# Substitutions in a minibinder for an Amycolatopsis acyl carrier protein

The target is an acyl carrier protein from Amycolatopsis.

Target sequence: MPSSHPAPAAEEIFDLLTEIGLDAETLAEADSSTRLRADLALSSVETTDLQLELTARFGLAVNLWDTEDYTLGQLAELAGAAVSR

Starting binder sequence: SSKKAKLKAELKDMLEYLRAIGGEDLYKEMDRLIDELLASKTADELHEKVRIAVGAFRAKHRGRAKDVMDIIRKILRFTHNNLIVIVRAEENQ

The two are predicted to dock like this:
């Protein structure tokens, strides 16, 4: 029983990346497998902004400074789970 | 270094705009933060300051008006992107 509606958290994460300063062309090519460092090349300043906003908007306690290079799909799943609680 | 002084001079117009829309205290805090970042001698040192000092600054000023937040992000992005190049070049001398 498939549902293909995008999660509201995923849409909000894309909007946040736009606010942080990633351009529309970069984001138009992004998908759930896109990595923050390897694919989006987030700088330390952008990482700081993203972490702050994920905590503030979703209550998400992910550490973007650790060794894992999170994907947008992972962030959307974590954000959706955090909001559900 | 003279490259860091030039970078600071290039920030002048953005800082004055921040002052105009965000106020004197915000301007002074940003100016102090930029000077702290400019004092970095290595990429590792700059990275740590961004994690801690920029993080604290951004947390303190979260929730300001959109135009204020936009200029804060632009100043910090401009500063970091130019400074990391300078610091890495100076590390290799």
């Amino acid at each position: 029983m498939p549902s293909s509606h995008p999660a509201p958290a995923a849409e909000e994460i894309f909007d946040l990346l736009t606010e942080i300063g990633l351009d529309a062309e970069t984001l138009a090519e992004a998908d759930s497998s896109t990595r923050l460092r390897a694919d989006l090349a987030l700088s330390s300043v952008e990482t700081t902004d993203l972490q702050l906003e994920l905590t503030a908007r979703f209550g998400l306690a992910v550490n973007l400074w650790d060794t894992e290079d999170y994907t947008l799909g992972q962030l959307a799943e974590l954000a959706g789970a955090a909001v559900s609680r | 270094s003279s490259k860091k002084a030039k970078l600071k001079a290039e920030l002048k117009d953005m800082l004055e705009y921040l002052r105009a829309i965000g106020g004197e205290d915000l301007y002074k805090e940003m100016d102090r933060l930029i000077d702290e970042l400019l004092a970095s001698k290595t990429a590792d040192e700059l990275h740590e300051k961004v994690r801690i000092a920029v993080g604290a600054f951004r947390a303190k000023h979260r929730g300001r008006a959109k135009d204020v937040m936009d200029i804060i992000r632009k100043i910090l992005r401009f500063t970091h992107n130019n400074l990391i190049v300078i610091v890495r070049a100076e590390e290799n001398q």

All structures and effects on binding described here are computer predictions, not laboratory measurements.

## 1. Can lysine stand in for arginine in R73K/R77K?

R73K/R77K ranks far worse than the baseline, the best design so far, which here is the starting binder. In the baseline's helix 4, R73 forms a salt bridge with target D49, while R77 pairs with target E46 and hydrogen-bonds to the backbone of target G21. The lysine candidate has no reliable docked position. Lysine keeps the charge, so arginine's reach or its broader hydrogen-bonding head may matter at one or both sites.

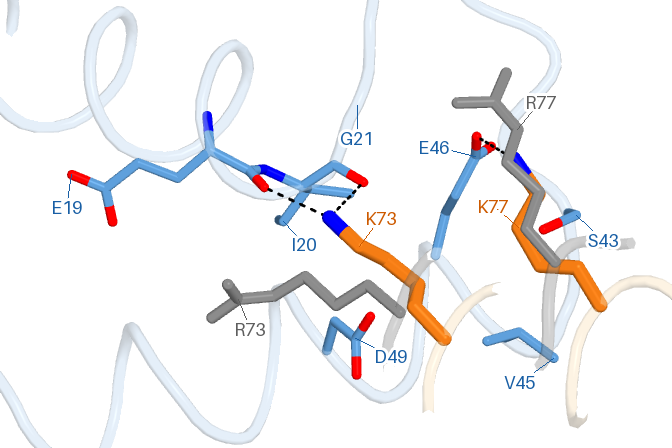
R73K/R77K near target G21, E46 and D49, with old side chains in gray, new ones in orange and target residues in blue. The close-ups each come from a single predicted structure, whose polar contacts are dashed; the text counts only contacts that most of the models share.

## 2. What does G55D/H80I do?

This candidate ranks much worse. Originally, G55 in the binder's helix 3 grazes target T48, and H80 in helix 4 rests on target V45. With both replaced, the binder's placement becomes uncertain. Aspartate adds bulk and negative charge near an acidic surface, and isoleucine removes a ring; either could be responsible.

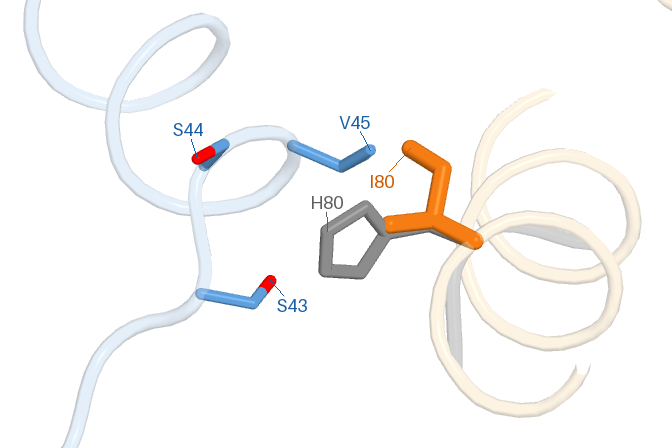
H80I laid onto the baseline's pose, beside target S43, S44 and V45.

## 3. How does R58E/A59Q fare?

It ranks far worse, with no dependable binding arrangement predicted. In the baseline's helix 3, R58 makes a salt bridge to target D49 and A59 just reaches target L52. Glutamate would face D49 with a like charge, and glutamine puts a larger, polar group beside a leucine. Their effects cannot be separated here.

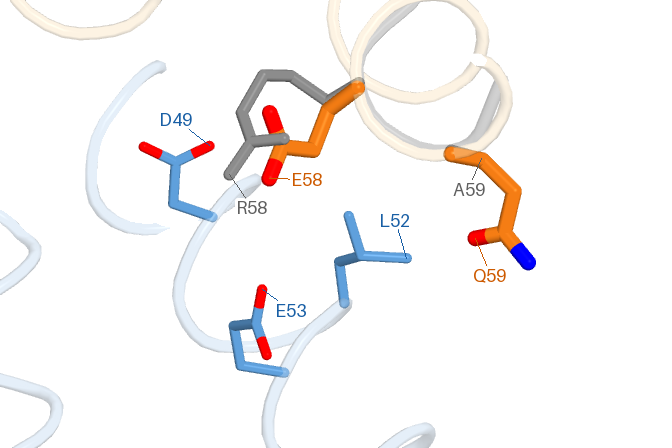
R58E/A59Q superimposed on the baseline's pose, with target D49, L52 and E53.

## 4. What happens with L76F?

L76F ranks much worse. The leucine, on the binder's helix 4, only brushes target V45, and the phenylalanine version finds no convincing position on the target. So slight a contact does not explain the drop, though the rigid ring may fit poorly here.

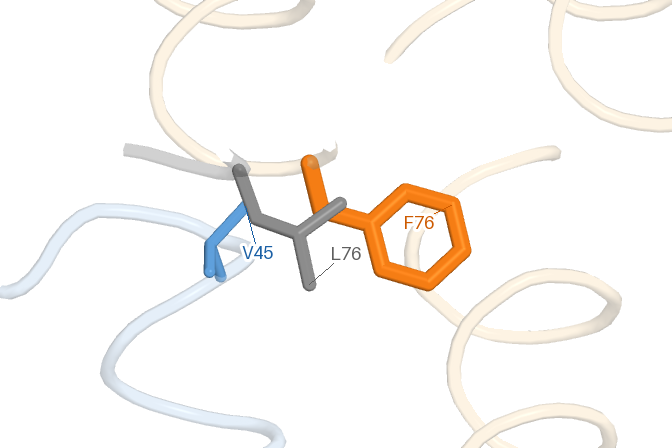
L76F next to target V45.

## 5. What comes of R58I?

R58I ranks far better and becomes the baseline. The binder gives up the salt bridge from R58 to target D49, and isoleucine instead lies against target D49 and L52. Elsewhere, binder A59 settles onto target L52 as binder R62 leaves it, and binder R73 now packs against target I20 and D49.

A compact, nonpolar side chain probably suits the patch around L52 better than a long, charged one. R73 already supplies a positive partner for D49, which may be why the lost salt bridge can be spared.

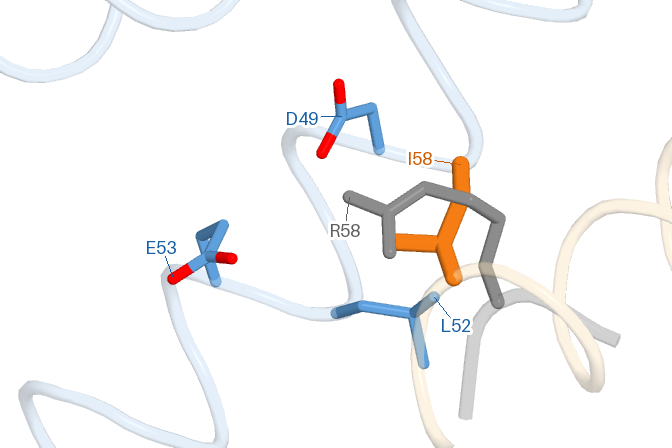
R58I beside target D49, L52 and E53.

## 6. What is the effect of H80R?

The ranking is far worse with H80R. In the baseline, binder H80 lies against target S44 and V45; with arginine, no trustworthy complex emerges. This small polar and nonpolar patch may suit a flat ring better than a flexible, charged chain, despite the target's overall acidity.

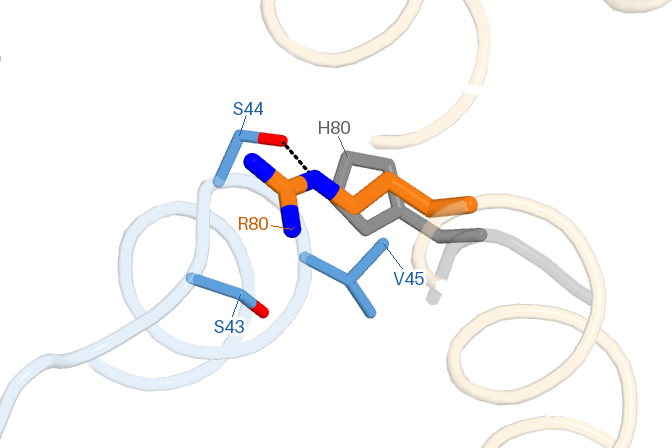
H80R near target S43, S44 and V45.

## 7. Where does L76N/R77H land?

The pair ranks much worse. Binder N76 skims target V45 just as leucine did. Binder H77 hydrogen-bonds to the backbone of target I20 and touches target V45 and E46, but lacks the arginine's salt bridge to E46 and its contact with target G21. Binder H47 also loses target W65, and binder H80 loses target S44. The missing charge pair is a plausible cause, although L76N may contribute.

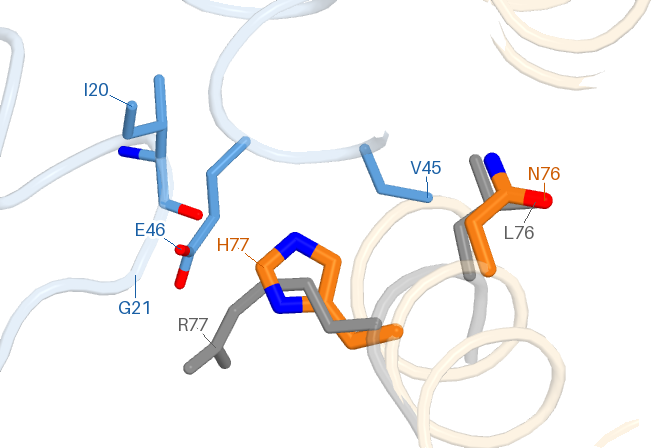
L76N/R77H with target I20, G21, V45 and E46.

## 8. How does H47N/H80Y compare?

H47N/H80Y ranks better, and both substitutions enter the baseline. In the binder's helix 3, N47 keeps the histidine's hydrogen bond to target S44 but not its contact with target W65. Binder Y80 covers target S44 and V45 as histidine did, extends to target S43 and adds a hydrogen bond to S44. Binder R73 also comes near the like charge of target R57.

Tyrosine's broad ring and hydroxyl seem well matched to a patch of serine and valine, but the gain belongs to the pair, since neither substitution is tested alone.

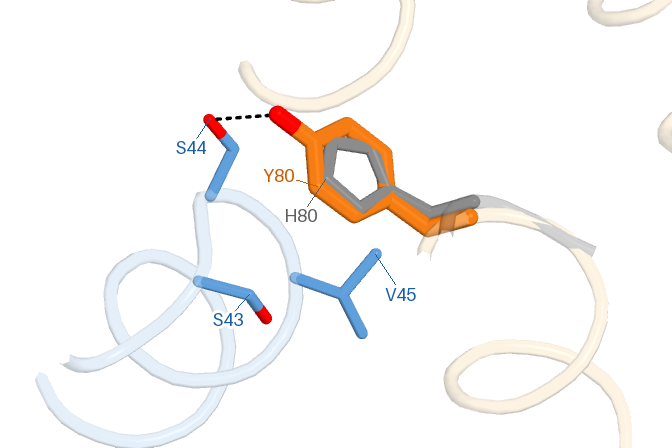
H80Y alongside target S43, S44 and V45.

## 9. What difference does A56E make?

A56E ranks about the same and is not kept. Position 56 of the binder lies in helix 3 but makes no lasting contact with the target as either alanine or glutamate. The added charge is presumably too far from the target's acidic residues to matter.

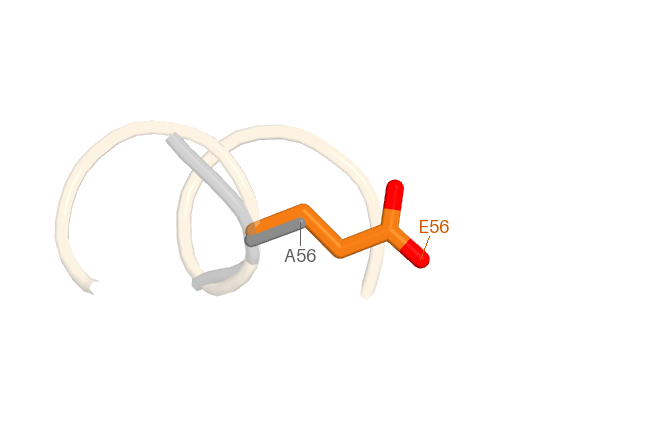
Binder A56E, with no target residue close enough to draw.

## 10. What follows from R73I?

The candidate ranks far worse. In the baseline, binder R73 lies against target I20 and D49 and forms salt bridges with target D49 and E53. With isoleucine, the docking is no longer reliable. Those charge pairs apparently outweigh any repulsion from nearby target R57. The same exchange helped at binder position 58, but there R73 remained to pair with D49.

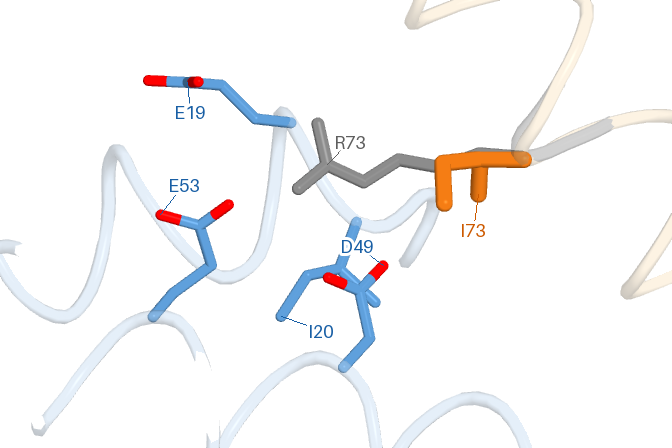
R73I placed on the baseline's pose, near target I20, D49 and E53.

## 11. What about Y17R?

Y17R leaves the ranking essentially unchanged and is set aside. This position is on the binder's helix 1, where neither tyrosine nor arginine steadily touches the target. Extra positive charge seems to offer little without an acidic partner in reach.

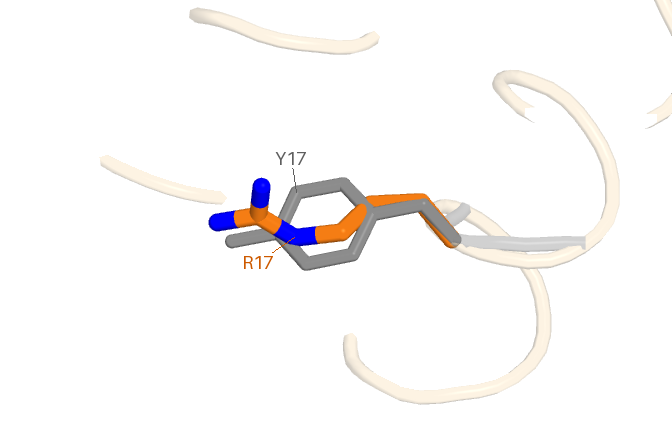
Binder Y17R, with no target residue within drawing range.

## 12. How does A65S/K74R turn out?

It ranks level with the baseline, which stays as it is. Binder position 65 sits in a loop and position 74 in helix 4, and neither engages the target consistently before or after. Both substitutions are chemically mild, adding a hydroxyl and exchanging one positive group for another.

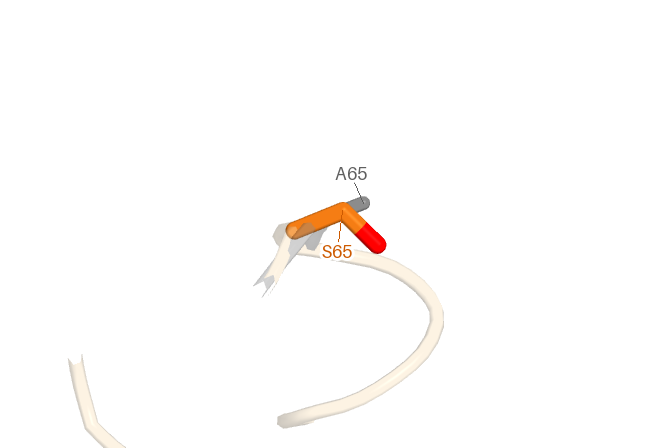
Binder A65S, with no target residue near enough to appear.

## 13. What does I71L change?

I71L ranks neither clearly better nor worse, so isoleucine stays. The two side chains are equally sized and nonpolar, differing in where they branch. Neither keeps up a contact with the target from this spot on the binder's helix 4.

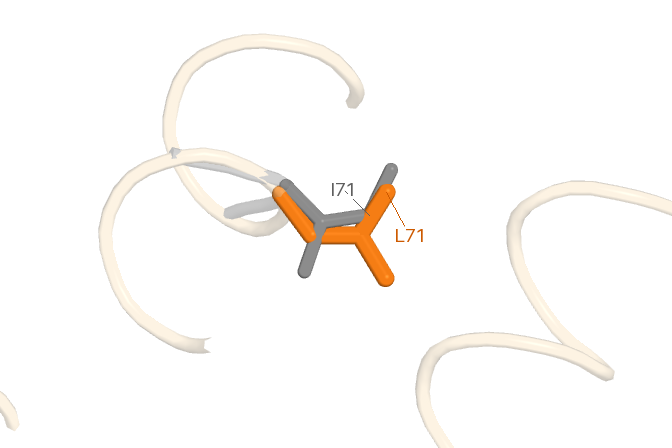
Binder I71L, with no nearby target residue to show.

## 14. And K74R on its own?

Alone, K74R again ranks about even and is not adopted. Neither lysine nor arginine here holds on to a target residue. Although it is next in sequence to binder R73, each step along a helix turns a side chain by about 100 degrees, so neighbors can have very different roles.

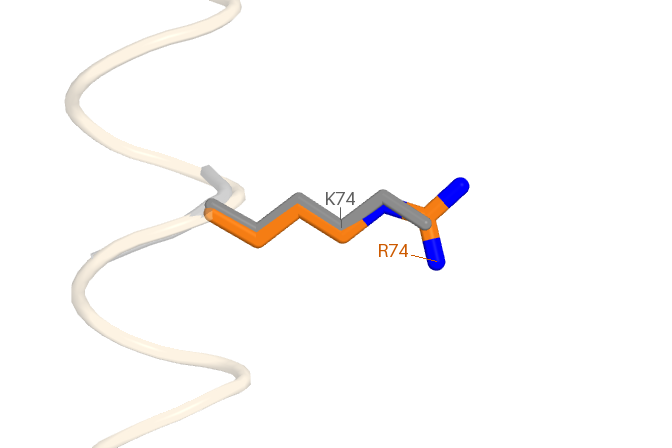
Binder K74R, with no target residue close enough for display.

## 15. What is the result of L76E/Y80H?

These substitutions rank much worse and leave the binder without a credible position on the target. Y80H removes the tyrosine that covers target S43, S44 and V45 and hydrogen-bonds to S44. L76E puts a negative charge where leucine lightly touched V45. Earlier baselines docked with H80, which casts suspicion on the glutamate, but they also had H47, so the cause remains open.

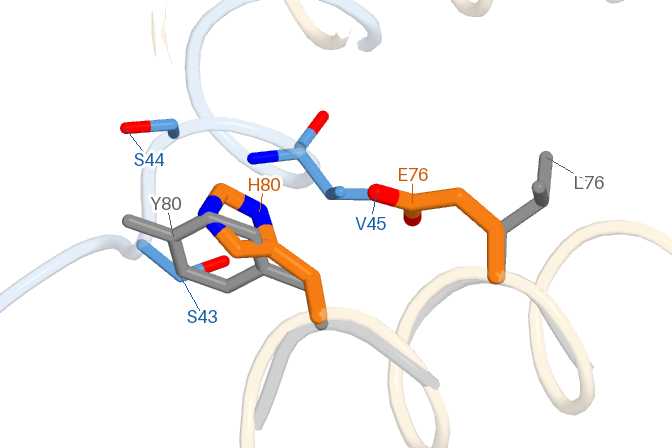
L76E/Y80H overlaid on the baseline's pose, with target S43, S44 and V45.

## 16. How does R62N perform?

R62N ranks far worse. From the binder's helix 3, R62 forms a salt bridge with target E53 and rests on target A56, close to the like charge of target R57. The shorter, polar asparagine only grazes E53. Binder R77 gains a hydrogen bond to the backbone of target I20, which evidently does not compensate. The drop could reflect lost charge, lost packing or both.

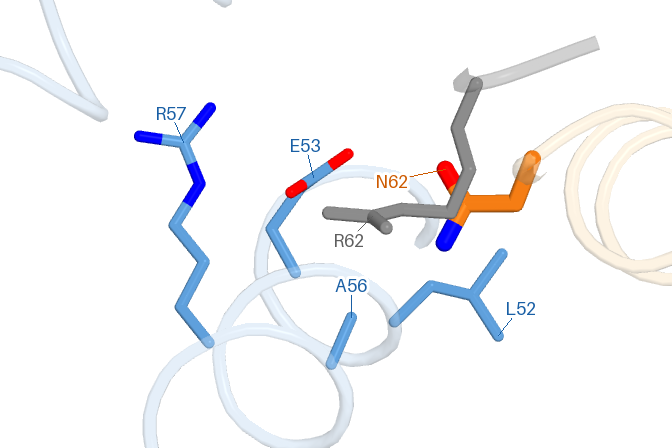
R62N facing target L52, E53, A56 and R57.

## 17. How does R62L perform?

R62L ranks on a par with the baseline, and arginine is retained. Binder L62 has no salt bridge or contact with target A56, but it packs against target E53. The like-charge approaches to target R57 from binder positions 62 and 73 both disappear.

The salt bridge therefore looks dispensable. Arginine and leucine both have hydrocarbon surface to lay against the target, which asparagine largely lacks, and that may be what this position needs.

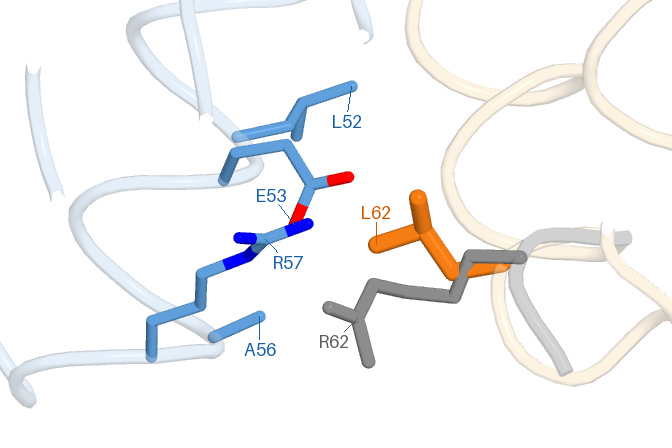
R62L against target L52, E53, A56 and R57.

## 18. What does V50Y bring?

With V50Y, the design ranks much worse. V50, in the binder's helix 3, nestles against target S44 and V45, whereas the tyrosine candidate cannot be docked with any certainty. The large ring probably overfills the space, especially with binder Y80 already covering the same target residues.

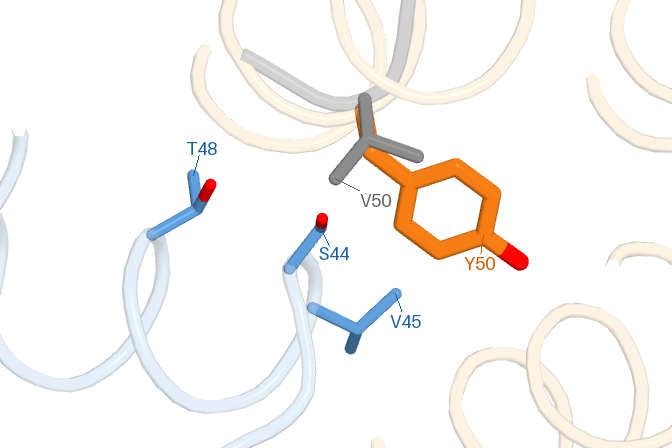
V50Y mapped onto the baseline's pose, beside target S44, V45 and T48.

## 19. Where does A59M/L76F stand?

A59M/L76F ranks worse and is not carried forward. Binder M59 contacts target L52 as alanine did, and binder F76 presses on target V45, which leucine only brushed. These contacts do not account for the decline. L76F was also unfavorable alone on the starting binder, so it may be responsible, but methionine's part is unknown.

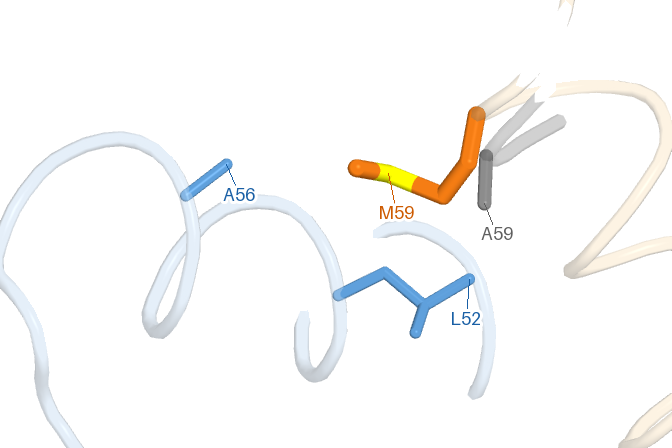
A59M near target L52 and A56.

## Which design comes out on top, and what does this target want?

The best design is candidate 8, carrying H47N/R58I/H80Y. It ranks far better than the starting binder, and its interface is predicted with confidence.

Final binder sequence: SSKKAKLKAELKDMLEYLRAIGGEDLYKEMDRLIDELLASKTADELNEKVRIAVGAFIAKHRGRAKDVMDIIRKILRFTYNNLIVIVRAEENQ

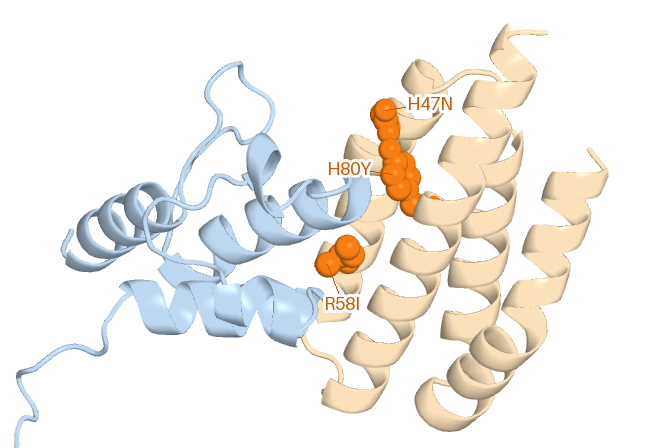
The whole final complex, with the target in pale blue, the binder in pale orange and side chains that differ from the start as orange spheres.

The predictions favor a binder whose helices 3 and 4 combine close packing with well-placed positive charges. Arginine is preferred at binder position 73, pairing with target D49 and E53, and at 77, meeting target E46 and the backbone of G21, although 77 was only changed alongside other positions. Around target L52, the favored binder residues are nonpolar I58 and small A59. Binder position 62 takes arginine or leucine, apparently needing a side chain that can pack on the target.

At target S43 to V45, the predictions favor compact V50 on the binder, with Y80 and N47 together offering hydrogen bonds to S44. Binder R51 rests on target W65, but is untested.

The substitutions to avoid are tyrosine at binder position 50, asparagine at 62, isoleucine at 73 and arginine at 80. L76 is best left alone, since every candidate that changes it ranks worse, mostly in combination with another substitution. Changes away from the interface, at binder positions 17, 56, 65, 71 and 74, make little predicted difference.